Reshaping a small helical binder against a bacterial DUF1934 protein

A phenylalanine stands out on one strand of the target, a bacterial DUF1934 family protein, offering its aromatic ring between a glutamate and a histidine. The strands and loops around it mix oily patches with polar and charged side chains.

The target sequence is: MENNVNIQTKQVVKQHGNKEKFSHSTQGSWQKRNAEFIRYNEQIDEAQVQVTVKIEDSGVKIIRKGDIKMNLHFVEGEDTITLYEITGGRIPLTVRTHSIIQFVTADGGKLKVHYDLIQDEEKMGTYQYEIIYKEIAK

The starting binder, a helical miniprotein of 73 residues, is: MSEEERKFLILYLLFAAIFAPQFKSLTPEQKEELKEKMREVFKKKNFDLDNPEDLRKFRNLFVEIMIEIRKRQ

Predicted complex (target, then binder):
Amino acid sequence: MENNVNIQTKQVVKQHGNKEKFSHSTQGSWQKRNAEFIRYNEQIDEAQVQVTVKIEDSGVKIIRKGDIKMNLHFVEGEDTITLYEITGGRIPLTVRTHSIIQFVTADGGKLKVHYDLIQDEEKMGTYQYEIIYKEIAK
Amino acid sequence: MSEEERKFLILYLLFAAIFAPQFKSLTPEQKEELKEKMREVFKKKNFDLDNPEDLRKFRNLFVEIMIEIRKRQ
Repeated sequence: MENNVNIQTKQVVKQHGNKEKFSHSTQGSWQKRNAEFIRYNEQIDEAQVQVTVKIEDSGVKIIRKGDIKMNLHFVEGEDTITLYEITGGRIPLTVRTHSIIQFVTADGGKLKVHYDLIQDEEKMGTYQYEIIYKEIAK
Repeated sequence: MSEEERKFLILYLLFAAIFAPQFKSLTPEQKEELKEKMREVFKKKNFDLDNPEDLRKFRNLFVEIMIEIRKRQ
């Protein structure tokens, strides 16, 4: 059953000798079955993007679809390759996952992922991604 | 729209999505400044989308300019 949730995302980004913190709030849906699905919409410049965070025992996927197709796949302690497709080419990214931590309660949860992004064998940065989701009271 | 502008916009949006947290923290005015600066670099450098080194250069400039713009508040 899908429930409406308040969503807060928090990110710590270390790249190019700089450390920055970001926080964003939105609303979306939460569904718990064999896996958890957290869904919300996002606008990136003029692109309309539907985001799905899929959480399962084997790992976490952050799936963007719509005007841009982009998937991040996190498997604790492993590297995964994501292909970003554009007209005329593909951009492979490696996601190196250091840790995945999740806490779930009756009315929400919290997911925290610590990872590197690598493009063309060069580390682009180190990231901590946190998503906090809580059911909106009736 | 020209083919060159189309290639630029696709690449720009891709990196905006890759760096979504940083990009989303920019004001509309800051996003326009980033876009114009990246457009100028793209046209001047004639980036080859199939060349990993050109993608890396575009990426690095994208991040560096975002950081610079945020620091000027």

All structures and binding outcomes here come from computation, and none from experiment. Every change is made in the binder, and each design is compared with the template, the best design up to that point.

The first design changes alanine 20 to glutamine in helix 2, and the predicted effect is negative. Ala20 only grazes the target's Glu42, Ile44 and Arg64. Glutamine also reaches toward target Gln11 but forms no firm contact, while helix 4 loses contacts with target His16 and Asn18. The larger polar group seems to bring bulk without finding a partner.

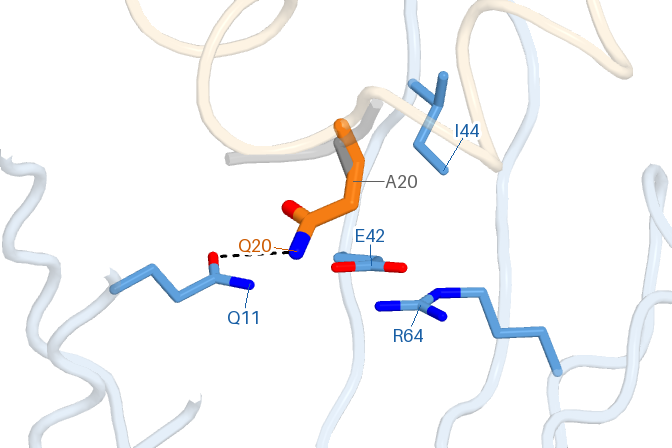
Alanine 20 to glutamine, with the old side chain gray, the new one orange, and target Gln11, Glu42, Ile44 and Arg64 blue. Throughout, dashed lines are the polar contacts of just the one model drawn; the discussion ignores those that don't recur across predictions.

Changing leucine 55 to methionine in helix 4 has a neutral predicted effect. Both hydrophobic side chains rest against the target's Ile91, apparently doing the same job. The template keeps leucine.

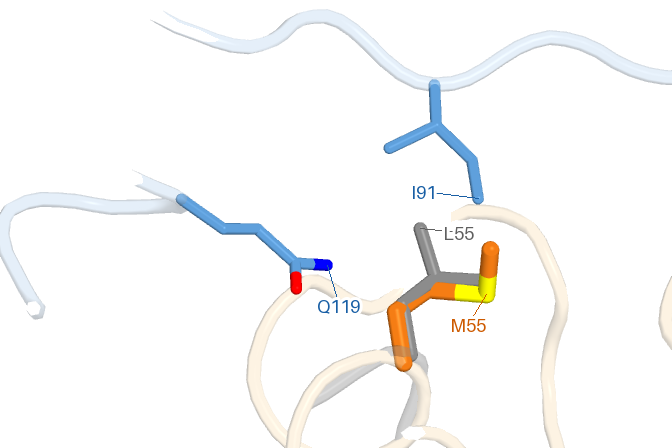
Leucine 55 to methionine, with target Ile91 and Gln119.

For proline 21 to methionine in helix 2, the predicted effect is positive. Proline touches the target's Gln11 and the prominent Phe22. Methionine keeps both and spreads to Thr9, Lys10, Ser23 and His24 on the target's strands, while its backbone hydrogen-bonds to that histidine. Longer reach may help, as may release from the proline ring, which restricts the backbone and leaves it no amide hydrogen. Met21 enters the template.

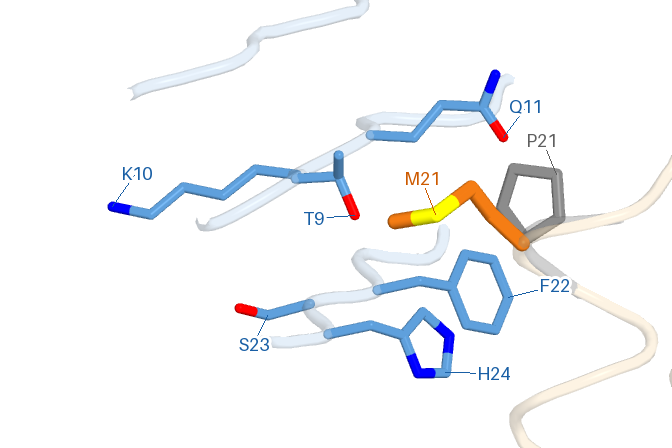
Proline 21 to methionine, with target Thr9, Lys10, Gln11, Phe22, Ser23 and His24.

Asparagine 60 to leucine and arginine 70 to tyrosine, both in helix 4, together have a negative predicted effect. Leucine still touches the target's His16 but cannot keep the hydrogen bond. Tyrosine stays against target Phe22 but gives up the salt bridge to target Glu20, which binder Lys71 takes over. Either polar loss could matter, and neither change is kept.

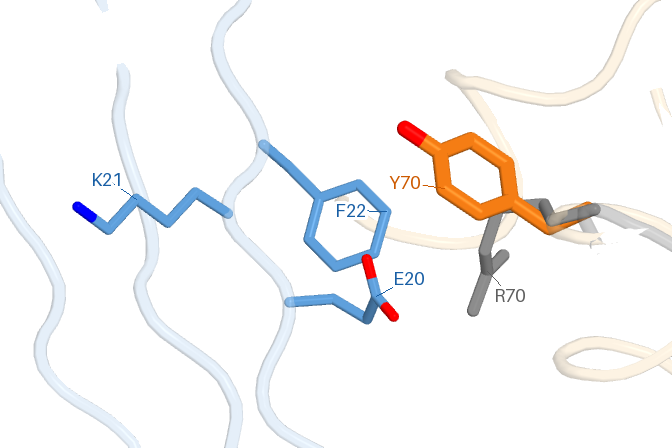
Arginine 70 to tyrosine, with target Glu20, Lys21 and Phe22.

In helix 1, isoleucine 10 to leucine is predicted to be neutral. Leucine retains the contact with the target's Ile86 and extends to Gly88 and Gly89. Touching more residues does not necessarily improve a design, and Ile10 stays.

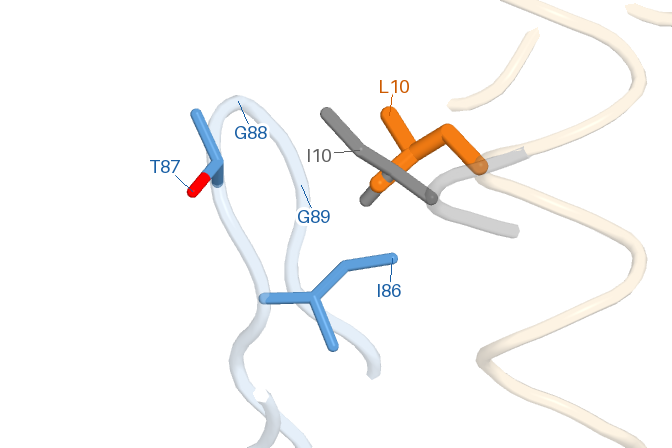
Isoleucine 10 to leucine, with target Ile86, Thr87, Gly88 and Gly89.

The predicted effect of arginine 70 to asparagine is neutral. The shorter side chain still meets the target's Phe22 but loses the salt bridge to its Glu20. That charge pair therefore looks dispensable, although the template retains arginine.

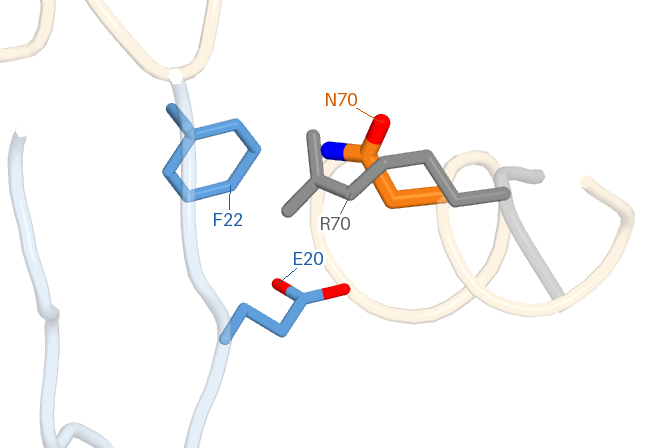
Arginine 70 to asparagine, with target Glu20 and Phe22.

The next design combines methionine 21 to threonine with aspartate 50 to threonine, for a neutral predicted effect. Thr21 falls back to the target's Gln11 and Phe22, while loop position 50 only brushes target Gly88 before and after. The contacts do not explain why losing methionine's reach costs nothing here, so reach is unlikely to be the whole story. The template is unchanged.

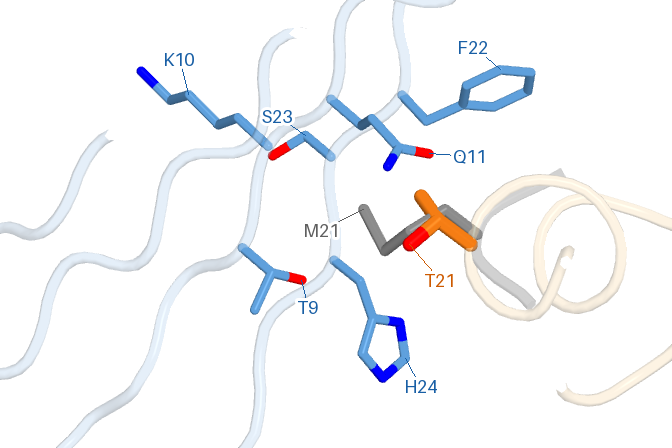
Methionine 21 to threonine, with target Thr9, Lys10, Gln11, Phe22, Ser23 and His24.

Pairing leucine 55 to glutamine with arginine 56 to valine gives a positive predicted effect. Position 55 trades hydrophobic contact with the target's Ile91 for a hydrogen bond to its Gln119. Position 56 abandons a salt bridge with target Glu122 and settles against that same glutamine, which binder Phe15 now also touches. A closer fit around target Gln119 may be responsible, though neither change can be credited alone. Both are carried forward.

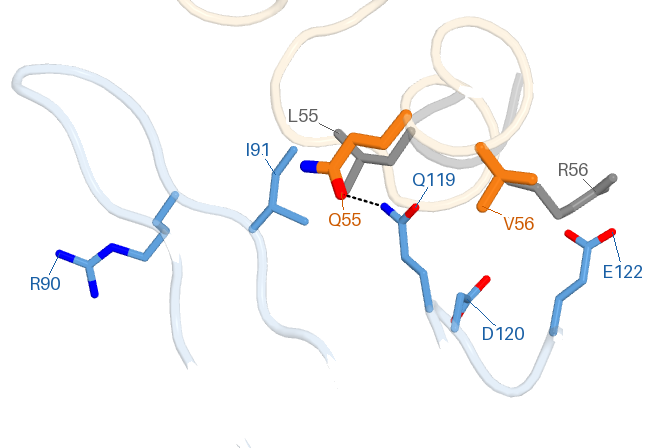
Leucine 55 to glutamine and arginine 56 to valine, with target Arg90, Ile91, Gln119, Asp120 and Glu122.

With methionine 21 to glutamine, the predicted effect is negative. Glutamine hydrogen-bonds to the target's Thr9 and stays against Gln11 and His24, but leaves its Lys10, Phe22 and Ser23. Binder Gln55 also loses its bond to target Gln119. Since the two side chains are similar in length, methionine's nonpolar surface may suit this spot better than an amide does.

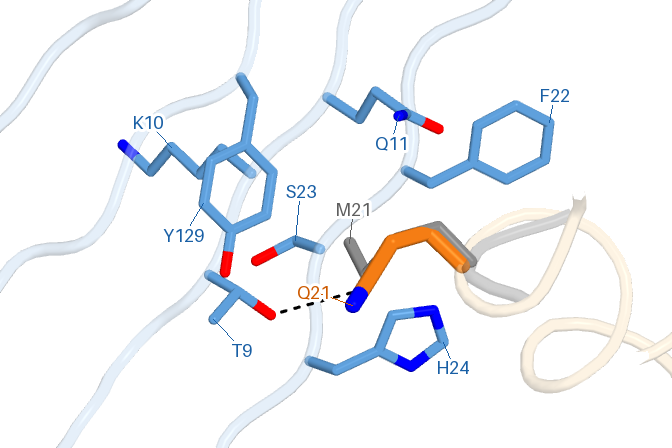
Methionine 21 to glutamine, with target residues including Thr9, Gln11, Phe22 and His24.

Near the end of helix 4, lysine 71 to arginine has a neutral predicted effect. Both carry the same charge and hydrogen-bond to the target's Asn18. Lysine remains.

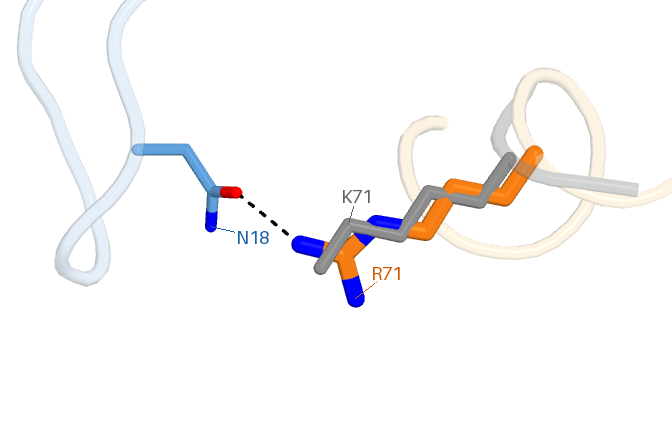
Lysine 71 to arginine, with target Asn18.

Methionine 21 to glutamate, together with valine 63 to isoleucine, comes out neutral in the prediction. Glu21 hydrogen-bonds to the target's Thr9 and touches its Gln11, His24 and Tyr129, but leaves target Phe22 and sits near the like charge of target Glu42. In helix 4, Ile63 meets target Gln15 and His16 just as valine does. The contacts do not show why this pair fares better than glutamine at 21, and neither change is adopted.

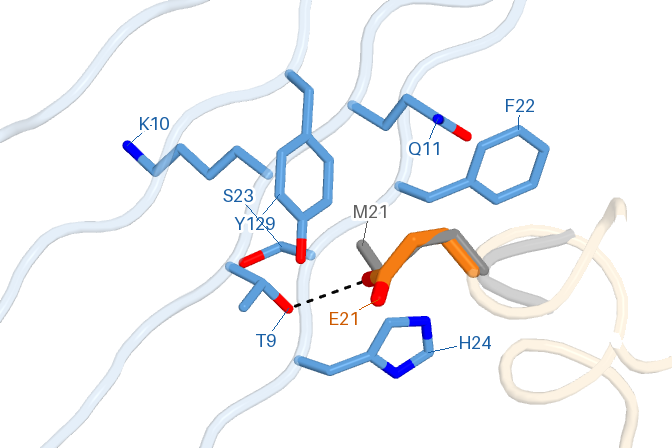
Methionine 21 to glutamate, with target residues including Thr9, Gln11, His24 and Tyr129.

Changing methionine 66 to glutamine is predicted to be neutral. This helix 4 position has no lasting contact with the target in either form, so the interface probably has little to gain or lose. Met66 stays.

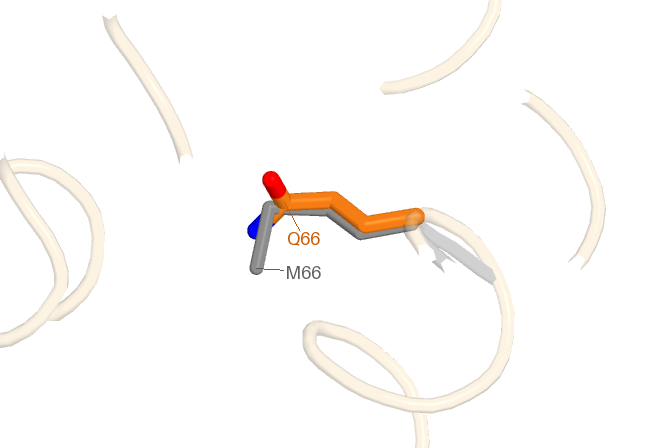
Methionine 66 to glutamine, with no target residue near enough to be drawn.

Arginine 59 to threonine, also in helix 4, has a positive predicted effect. Threonine preserves the hydrogen bond to the target's Gln119 and the contact with its Met124, dropping the salt bridge to its Glu122. Helix 1 also rearranges its contacts, losing some while Lys7, Leu11 and Leu14 gain target Thr87, Ile86 and Met70, respectively. A compact side chain may let the binder settle better, and it has less flexibility to surrender on binding. Thr59 joins the template.

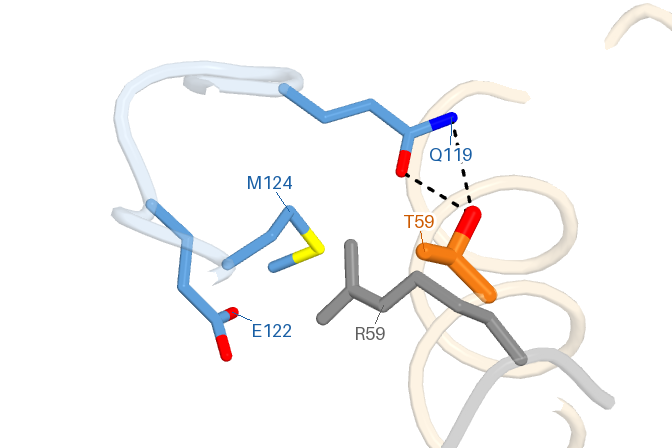
Arginine 59 to threonine, with target Gln119, Glu122 and Met124.

When leucine 11 to tyrosine accompanies glutamine 55 to aspartate, the predicted effect is negative. In helix 1, Tyr11 keeps the target's Ile86 and adds its Ile91. In this template Gln55 hydrogen-bonds to the backbone of target Arg90 and leans on target Ile91, whereas aspartate loses the bond and hardly reaches the isoleucine. A short, charged group beside an oily residue is a plausible cost, but the tyrosine may contribute too.

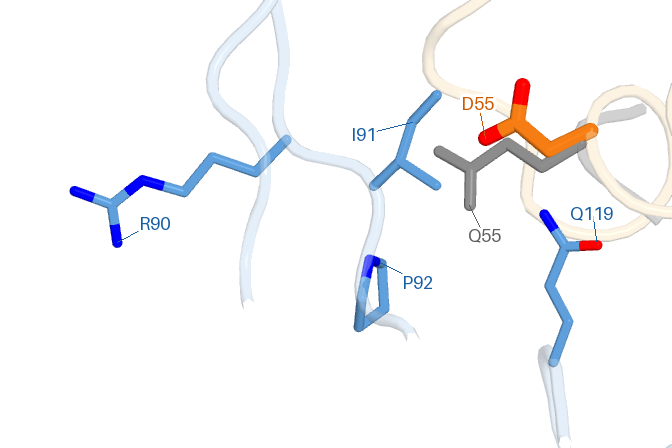
Glutamine 55 to aspartate, with target Arg90, Ile91, Pro92 and Gln119.

A design with methionine 21 to isoleucine and valine 56 to tyrosine shows a negative predicted effect. Branched isoleucine holds the target's Gln11, Phe22 and His24, gaining a backbone hydrogen bond to that histidine and contact with target Tyr129, but loses target Thr9, Lys10 and Ser23. Tyr56 lies against target Glu122 and Met124 instead of Gln119. Either the altered strand coverage or the bulky ring could be the cause.

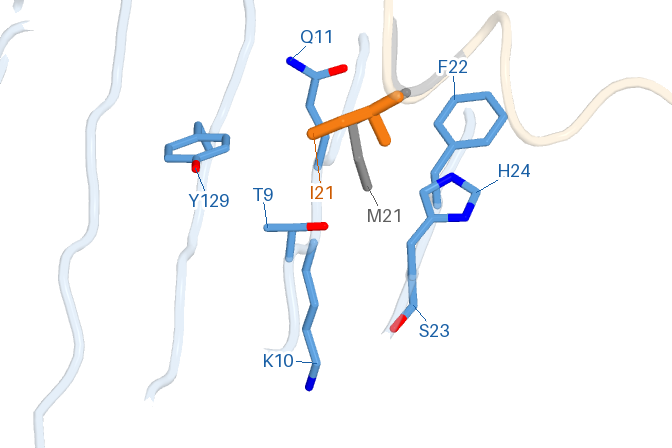
Methionine 21 to isoleucine, with target residues including Gln11, Phe22, His24 and Tyr129.

In the loop before helix 4, the predicted effect of aspartate 50 to asparagine is neutral. Both hydrogen-bond to the backbone of the target's Arg90, and asparagine swaps contact with target Gly89 for a bond to the backbone of neighboring Gly88. The charge appears unimportant, and Asp50 is retained.

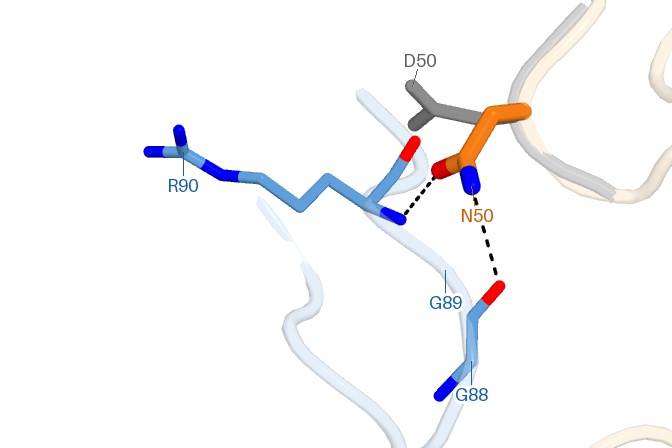
Aspartate 50 to asparagine, with target Gly88, Gly89 and Arg90.

Threonine 59 to lysine plus arginine 70 to tyrosine produces a strongly negative predicted effect. Lysine still touches the target's Met124 but loses the hydrogen bond to its Gln119, which both arginine and threonine make. Tyr70 lies against target Glu20 and Phe22 without a salt bridge, and contacts elsewhere shift. Because asparagine at 70 gives up that bridge at no clear cost, suspicion falls on position 59, although the tyrosine is never tested alone and may share the blame.

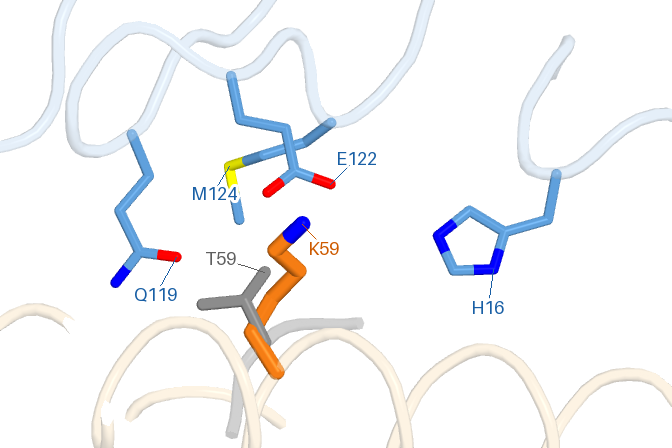
Threonine 59 to lysine, with target His16, Gln119, Glu122 and Met124.

For alanine 17 to phenylalanine with lysine 71 to tyrosine, the predicted effect is negative. In helix 1, Ala17 fits against the target's Ile68 and Met70. The ring keeps these and adds target Glu42, Ile44, Ala47, Val49 and Arg64, yet binder Leu14, Ile18 and Phe19 lose target Met70, Leu93 and Leu117, respectively. Position 71 makes only glancing contact either way. The phenylalanine may wedge its neighbors away from the target, though the paired changes leave this unproven.

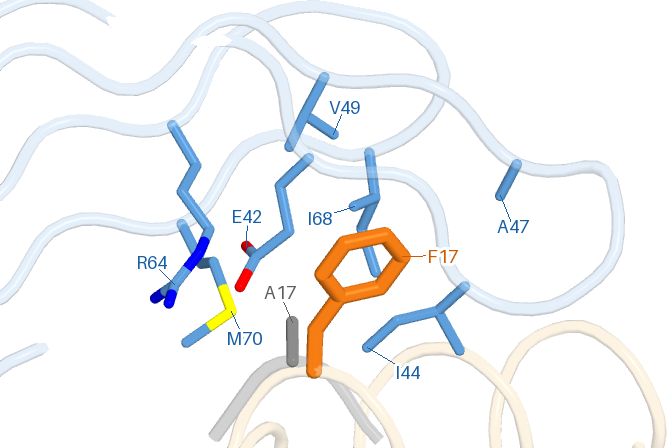
Alanine 17 to phenylalanine, with target Glu42, Ile44, Ala47, Val49, Arg64, Ile68 and Met70.

The best design overall carries proline 21 to methionine, leucine 55 to glutamine, arginine 56 to valine and arginine 59 to threonine. Relative to the start, the predicted effect is strongly positive, and the interface is modelled with confidence.

Its sequence is: MSEEERKFLILYLLFAAIFAMQFKSLTPEQKEELKEKMREVFKKKNFDLDNPEDQVKFTNLFVEIMIEIRKRQ

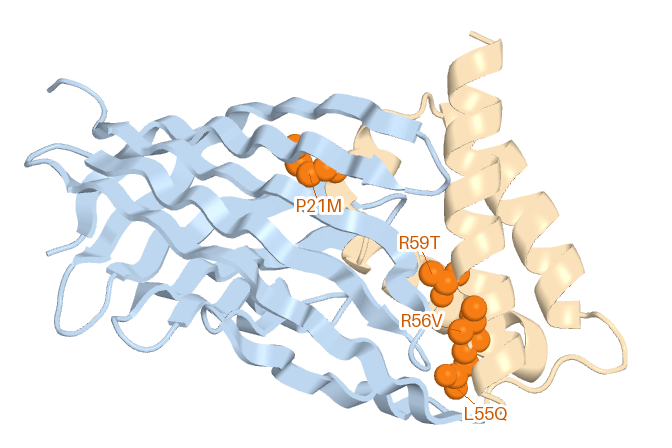
The whole final complex, with the target pale blue, the binder pale orange and the side chains that differ from the start as orange spheres.

Against this target, the predictions favor a binder that combines hydrophobic coverage with well-placed hydrogen bonds. Binder Ile10, Leu11, Leu13, Leu14, Ala17, Ile18 and Phe19 cover the target's Ile68, Met70, Tyr84, Ile86, Leu93 and Leu117. At binder position 21, flexible, nonpolar methionine is favored across the strands around target Phe22, although threonine and glutamate are tolerated in paired changes. Near the target's Ile91 and Gln119, the preferred set is an uncharged hydrogen-bonding side chain at 55, a small hydrophobic one at 56 and a compact hydrogen-bonding one at 59. Binder Lys24 and Lys35 pair with target Glu42 and Asp45, though their importance is untested.

The predictions disfavor glutamine at binder positions 20 and 21. Less certainly, because the changes come in pairs, they also argue against aromatic bulk at 11, 17, 56 or 70, isoleucine at 21, aspartate at 55, and side chains that give up the hydrogen bonds at 59 or 60. Extra contacts and salt bridges bring no automatic predicted gain, and the favored side chains appear to be those that fit while letting their neighbors stay seated on the target.